A minibinder against an archaeal Roadblock/LAMTOR2 domain protein

The covered surface of the target, an archaeal Roadblock/LAMTOR2 domain-containing protein, comprised an exposed strand edge, the loop leading into it and neighbouring helices. The 65-residue binder paired its first strand with that edge and laid two helices against the loop and the largely hydrophobic patch beside it.

Target: MKPGEAIKIRGIIGAGIFDVSGRLITYSSKTLTPEQADSTAMLCGTVYNLIGSIASLYSRFCGLRMDPVRRIDIYSSDFAISLMCSSRGCAGIIYNVNEIGKEKVEELLEGMVESIE

Starting binder: MFEIKVVSDQTIEELEKESKKVEKKIKKEEKKKEKGEMSESDKIYLILLLDAKKFLDSQINYKNS

Predicted structure:
């Protein structure tokens, strides 16, 4: 699924593809400026790497399996950002939590990540 | 105020298995504490185990919500 297809769904404010360093590759949104999209991708990449590194470190120190992280959901007021990464790249969605549920957003993220070449 | 939820690629069953594993490790270290036999390294390890337990349980709770 491409970002332009995702934003047609009710509750989706923006959708994008970024690399693991947080560099925005492409996005679609009716409301986000390019600067806002870039900042969102940077936030997503930063959070993914930090949380992923913590999970990996604790797994090694404690003899547990707590990595890899599949998805991170960031909630703020009525809005959320959800991101998912694979070896090929990352997908992110900004959405209204009152208009779309996390299970549907997960489905959309999976489709977006699968579409990364 | 924002809130971050982490979702593991593990199933709830796999996460519960890991949570039980870390609980056993915590109990072992707590026995050292009761005997007054904790090294400084043991104290750090216990802190990490308690944090890992919280991390695993929060993911189980989120997947169940």
């Amino acid at each position: 699924m491409k970002p332009g297809e995702a934003i047609k769904i009710r509750g989706i404010i923006g959708a994008g593809i970024f690399d693991v360093s947080g560099r925005l590759i492409t996005y679609s949104s009716k409301t986000l400026t390019p600067e806002q999209a870039d900042s969102t991708a940077m936030l997503c990449g930063t959070v993914y790497n930090l949380i992923g590194s913590i999970a990996s470190l604790y797994s090694r120190f404690c003899g547990l399996r707590m990595d890899p992280v599949r998805r991170i959901d960031i909630y703020s007021s009525d809005f959320a950002i959800s991101l998912m990464c694979s070896s090929r790249g990352c997908a992110g969605i900004i959405y209204n939590v009152n208009e779309i549920g996390k299970e549907k957003v997960e489905e959309l993220l999976e489709g977006m990540v699968e579409s990364i070449e | 105020m924002f809130e971050i939820k982490v979702v593991s690629d593990q199933t709830i069953e796999e996460l519960e298995k890991e949570s039980k594993k870390v609980e056993k490790k915590i109990k072992k270290e707590e026995k050292k504490k009761e005997k007054g036999e904790m090294s400084e390294s043991d104290k750090i390890y216990l802190i990490l185990l308690l944090d890992a337990k919280k991390f695993l349980d929060s993911q189980i709770n989120y997947k169940n919500s």

All structures and outcomes were computed, and none was measured experimentally. Each candidate carried binder mutations and was compared with the parent, the best design up to that point.

Candidate 1. Entry: p.Ser8Asn + p.Ala52His, a large predicted regression from the parent. Ser8, on the binder's strand, had grazed target Pro68 and Arg70, while Ala52, in the second helix, had packed on target Met66. No reliable pose emerged. Histidine may have been too bulky there, but the two mutations were not separated.

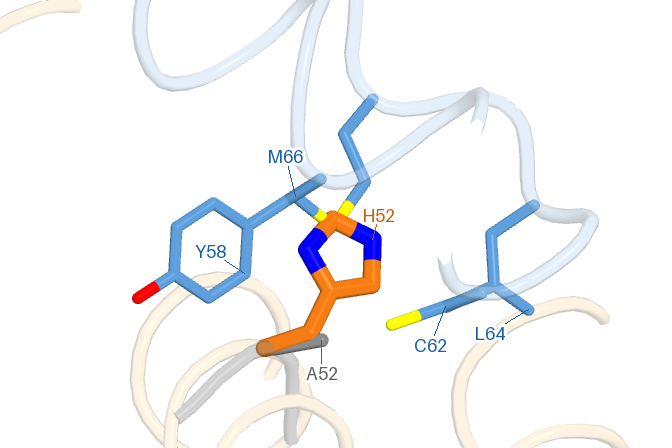
Binder p.Ala52His, overlaid on the parent's pose, near target Tyr58, Cys62, Leu64 and Met66, with the old side chain gray, the new one orange and target residues blue. Throughout, dashed lines are the polar contacts of just the one model drawn; a bond that most other predictions lack is treated as absent in the text.

Candidate 2. p.Glu18Asp was a large loss for predicted binding. Glu18, in the first helix, had packed on target Arg65 and hydrogen-bonded to its backbone. Aspartate kept the charge but was one methylene shorter, and the binder could not be placed confidently, suggesting that reach mattered.

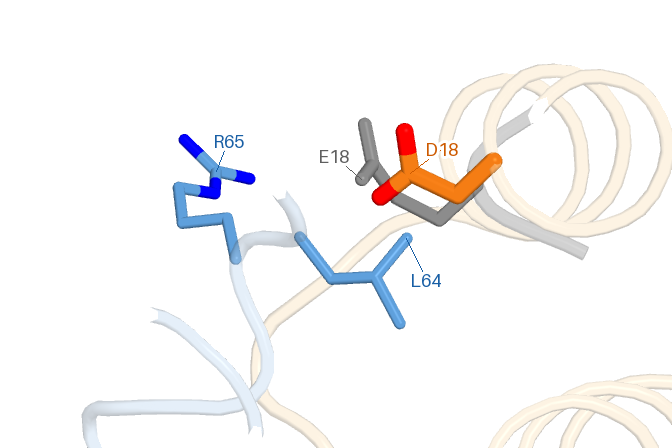
Binder p.Glu18Asp with target Leu64 and Arg65.

Candidate 3. Under p.Phe55Met, predicted affinity for the target went up. In the second helix, Phe55 had packed on target Ala55 and Met66; methionine packed on target Tyr58 and Met66 instead. A flexible hydrophobic chain probably fitted this patch better than a rigid ring. This candidate became the parent.

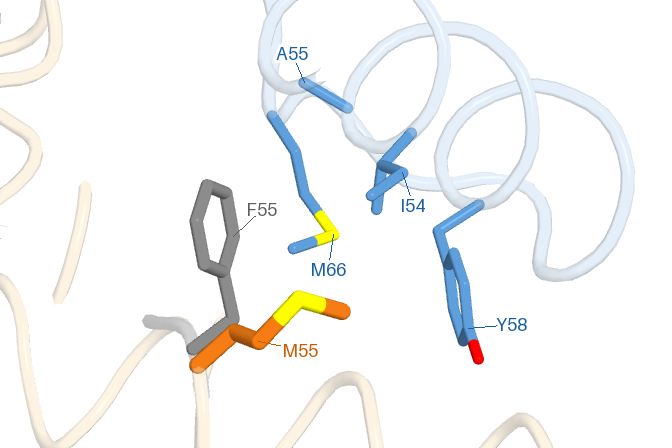
Binder p.Phe55Met with target Ile54, Ala55, Tyr58 and Met66.

Candidate 4. With p.Asp9Gln, the complex was expected to be much less stable. Asp9, in the loop after the binder's strand, had packed on target Pro68 and shared a backbone hydrogen bond with it. Glutamine gave no dependable pose, perhaps because it removed a negative charge near target Arg70.

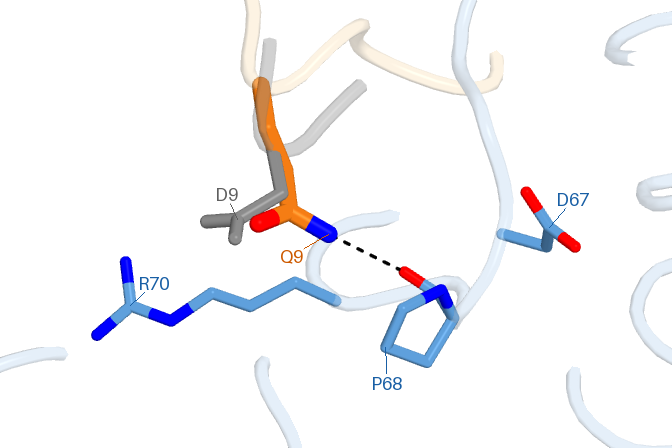
Binder p.Asp9Gln with target Asp67, Pro68 and Arg70.

Candidate 5. The predicted affinity conferred by p.Val7Asp trailed far behind the parent's. Val7 had paired its backbone with target Arg70 and Arg71 and packed on the latter. Despite those positive neighbours, aspartate left the pose uncertain. It is a poor strand former and may have undermined the pairing.

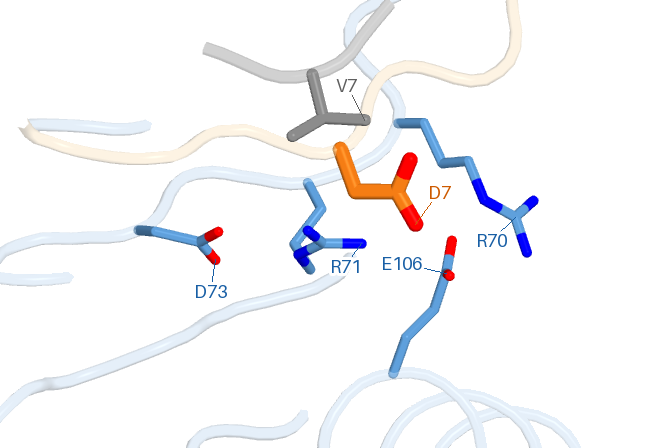
Binder p.Val7Asp, overlaid on the parent's pose, with target Arg70, Arg71, Asp73 and Glu106.

Candidate 6. Entry: p.Glu18Ala, a steep predicted regression. Alanine had no side-chain group able to hydrogen-bond to the backbone of target Arg65, and no convincing complex formed. Together with the aspartate result, this suggested that the position needed a polar group at glutamate's length.

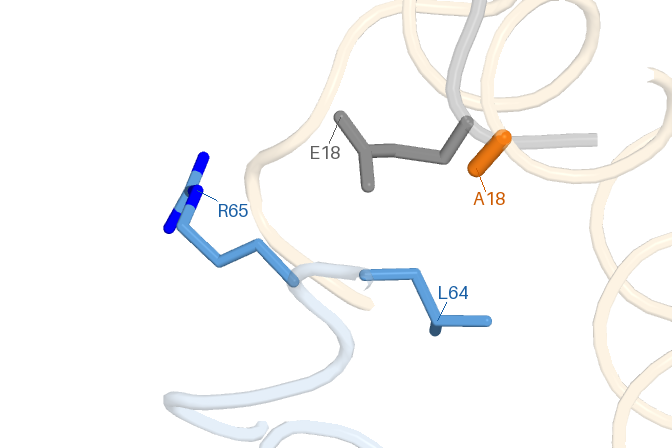
Binder p.Glu18Ala with target Leu64 and Arg65.

Candidate 7. p.Leu56Ala was a major loss for modelled binding. Leu56, in the second helix, had packed on target Met66, and without it the binder found no reliable placement. A methyl group probably left that methionine poorly covered and may also have loosened the binder's own core.

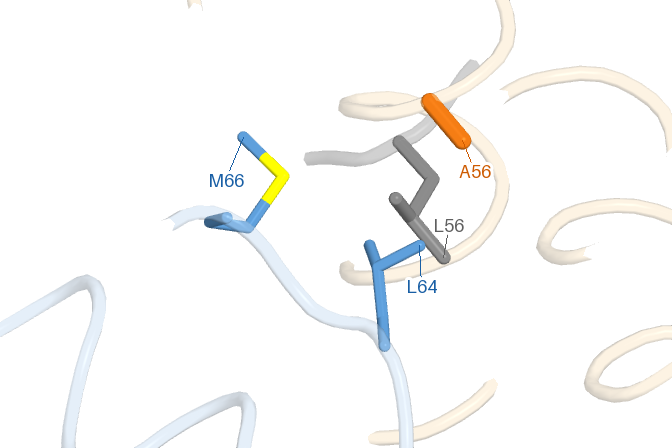
Binder p.Leu56Ala with target Leu64 and Met66.

Candidate 8. Under p.Val6Ala + p.Ser65Asn, predicted affinity went down sharply. Val6 had packed from the binder's strand onto target Ile51 and Val69, and the binder's terminal Ser65 had hydrogen-bonded to target Lys102. The pose became uncertain. Lost hydrophobic bulk was a plausible cause, although the terminal mutation could have contributed.

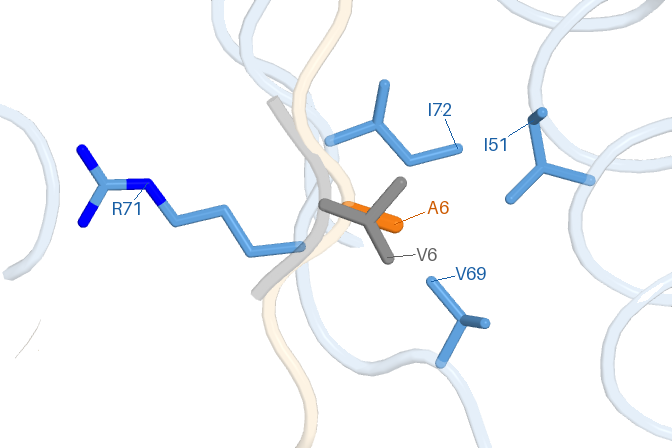
Binder p.Val6Ala with target Ile51, Val69, Arg71 and Ile72.

Candidate 9. Once the binder acquired p.Val7Gln, the complex was predicted to be far less stable. No trustworthy pose remained to show the pairing with target Arg70 and Arg71. Since neutral glutamine fared as poorly as aspartate, charge was unlikely to be the whole explanation. Both lacked valine's nonpolar, beta-branched shape, which favors a strand.

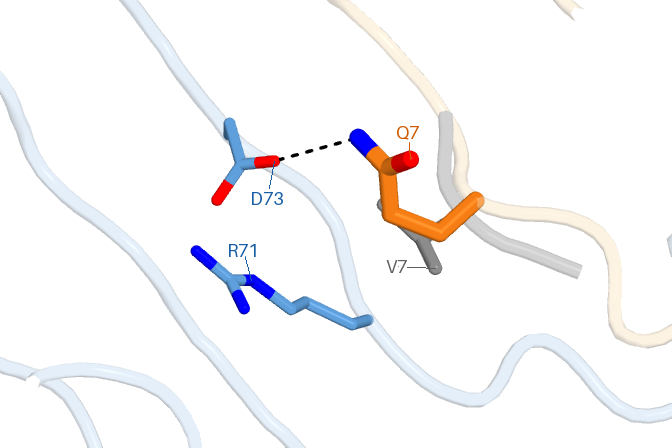
Binder p.Val7Gln with target Arg71 and Asp73.

Candidate 10. The computed affinity conferred by p.Leu48Met exceeded the parent's. Both side chains packed from the second helix onto target Tyr58 and Phe61, and binder Lys25 now hydrogen-bonded to the backbone of target Cys62. Methionine's flexibility and polarizable sulfur may have suited the aromatic rings, though the unchanged partners left the reason open. This candidate became the parent.

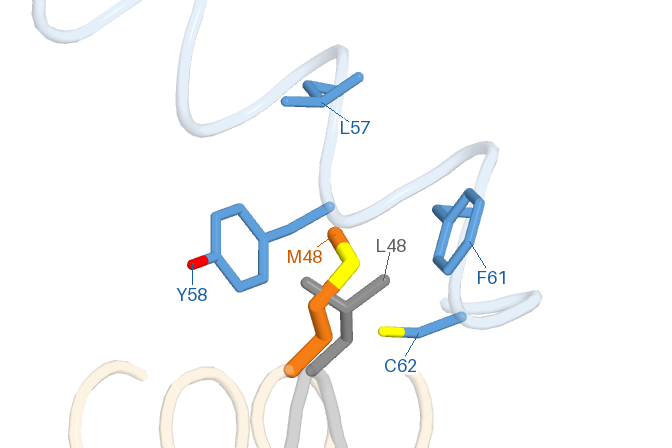
Binder p.Leu48Met with target Leu57, Tyr58, Phe61 and Cys62.

Candidate 11. Entry: p.Phe2His, a large regression in predicted binding. Phe2, at the start of the binder's strand, had packed on target Ser76. Histidine retained a ring, but a smaller and more polar one, and yielded no credible pose. The strand's end may have needed a larger hydrophobic group.

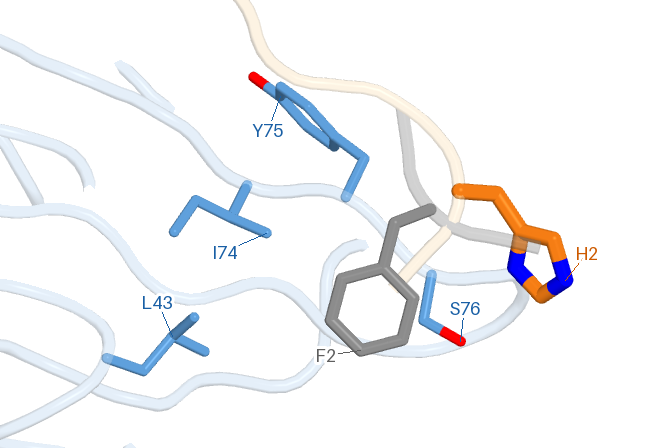
Binder p.Phe2His with target Leu43, Ile74, Tyr75 and Ser76.

Candidate 12. p.Met1Ser was roughly binding-neutral in the prediction. Met1 had only brushed target Tyr75 and Ser76, and serine did the same while also grazing target Ser77. This terminal side chain apparently contributed little, and the parent was retained.

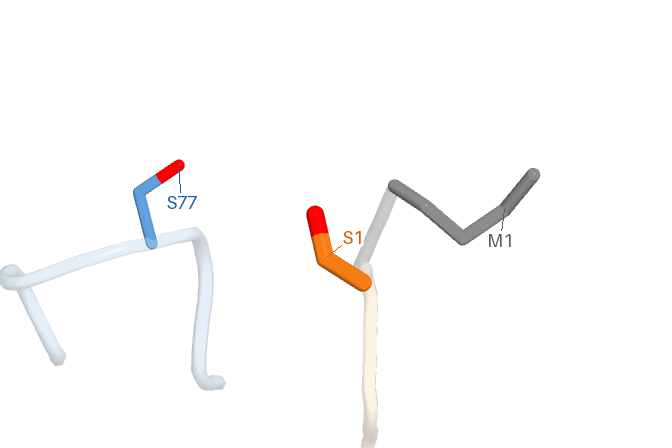
Binder p.Met1Ser with target Ser77.

Candidate 13. Under p.Ser8Pro + p.Asp9Glu, modelled affinity went up. Like serine, Pro8 made only light contact with target Pro68 and Arg70, but it also brushed target Met66 and Val69. Glu9 kept the backbone bond and packing with target Pro68 and added packing on Arg70. Binder Gln10 gained hydrogen bonds to the backbone of target Arg65 and Asp67. Proline may have stiffened the strand's exit while the longer acid reached the arginine, but neither was tested alone. Both were carried forward into the new parent.

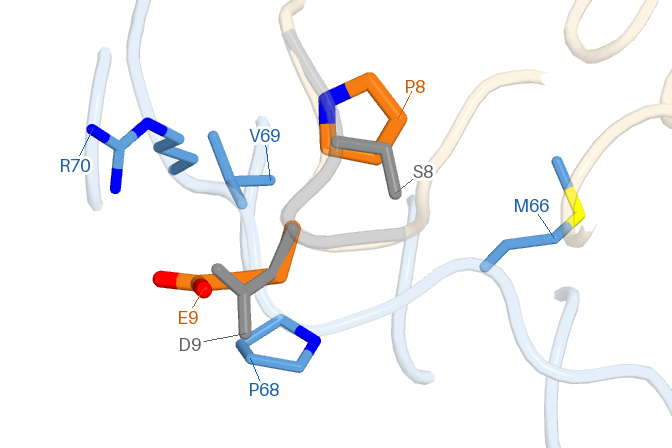
Binder p.Ser8Pro + p.Asp9Glu with target Met66, Pro68, Val69 and Arg70.

Candidate 14. With p.Glu14Lys + p.Val22Pro, the complex was expected to be much less stable. Both lay in the first helix. Glu14 had grazed target Arg65, whereas lysine made no lasting contact. Pro22 reduced valine's packing on target Leu64 to a light touch. Binder Glu18 picked up packing on that leucine, but binder Lys21 lost its hydrogen bond to the backbone of target Gly63. Helix distortion by proline, charge repulsion, or both could have been responsible.

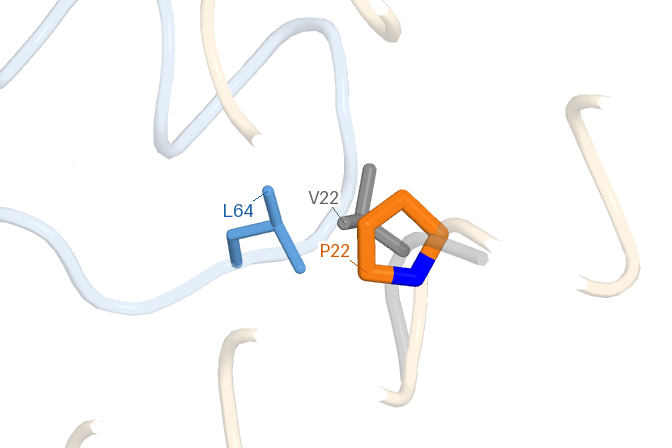
Binder p.Val22Pro with target Leu64.

Candidate 15. The predicted affinity conferred by p.Val6Ala + p.Asp51Glu fell far short of the parent's. Val6 had packed on target Ile51 and Val69, and Asp51, in the binder's second helix, had packed on and hydrogen-bonded to target Tyr58. No reliable pose was found. A second setback involving alanine cast suspicion on it without isolating it, since the longer acid might also have missed the tyrosine.

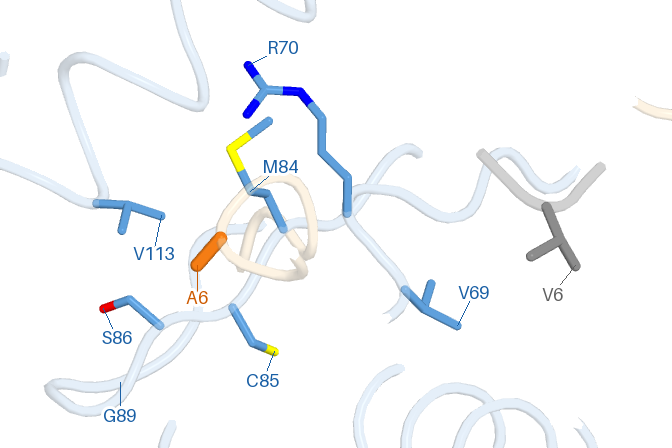
Binder p.Val6Ala, overlaid on the parent's pose, with target residues including Val69, Arg70, Met84 and Val113.

Candidate 16. Entry: p.Glu9Lys + p.Ala52Leu, a severe predicted regression. Glu9 had engaged target Pro68 and Arg70, and Ala52 had rested on target Met66. The variant could not be positioned confidently. Lysine may have been repelled by the arginine, and leucine, like histidine earlier, may have crowded the methionine; their shares were unresolved.

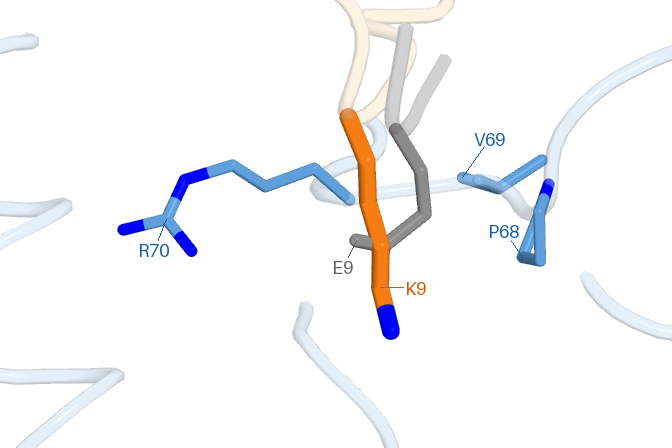
Binder p.Glu9Lys with target Pro68, Val69 and Arg70.

Candidate 17. p.Phe2Val was a large loss for predicted binding. In this parent, Phe2 had only grazed target Ile74 and Tyr75; valine did likewise and also brushed target Ser76. Yet the pose shifted. Binder Val6 and Pro8 gained packing on target Met66, and Pro8 on target Leu64, while binder Val7 lost its backbone bond to target Arg70 and binder Glu9 lost its bond and packing with target Pro68. The light local contacts did not explain this. As with histidine, losing the phenyl ring may have unsettled the binder's strand.

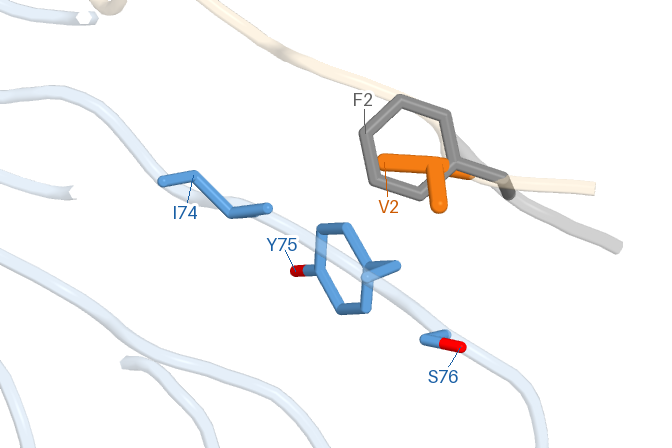
Binder p.Phe2Val with target Ile74, Tyr75 and Ser76.

The best design overall was candidate 13, carrying p.Ser8Pro + p.Asp9Glu + p.Leu48Met + p.Phe55Met. It was predicted to bind far better than the starting design, with a confidently modelled interface.

Final binder: MFEIKVVPEQTIEELEKESKKVEKKIKKEEKKKEKGEMSESDKIYLIMLLDAKKMLDSQINYKNS

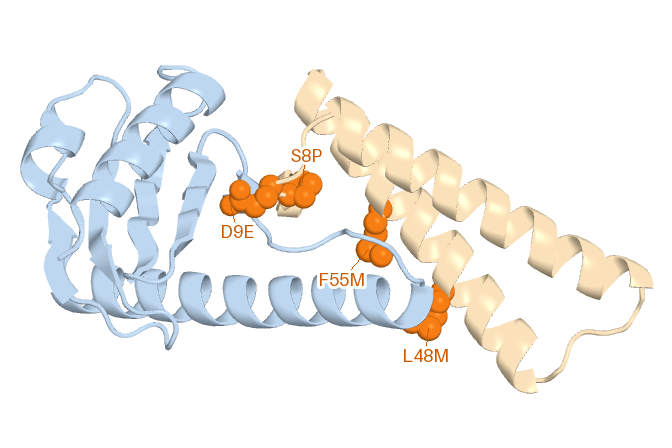
The final complex, with the target pale blue, the binder pale orange and side chains that differ from the start as orange spheres.

On this target, the predictions favored intact backbone pairing from binder Glu3, Lys5 and Val7 to the edge running from target Arg70 to Tyr75. That strand did best with Phe2, Val7 and probably Val6, followed by Pro8 and Glu9 as a pair. Along the target's loop, they favored a full-length Glu18 reaching the backbone of Arg65, with binder Gln10 and Lys21 supplying further hydrogen bonds. Against target Tyr58, Phe61 and Met66, they favored flexible methionines at binder positions 48 and 55, leucine at 56 and possibly a small residue at 52. Binder Asp51 bonded to target Tyr58, and binder Tyr62 to target Asp73 and Tyr75, though neither was tested alone.

The predictions disfavored polar replacements at binder position 7, smaller side chains at 2, 18 and 56, and loss of the acid at 9. Less certainly, because the mutations came in pairs, they disfavored alanine at 6, bulk at 52 and proline within the first helix.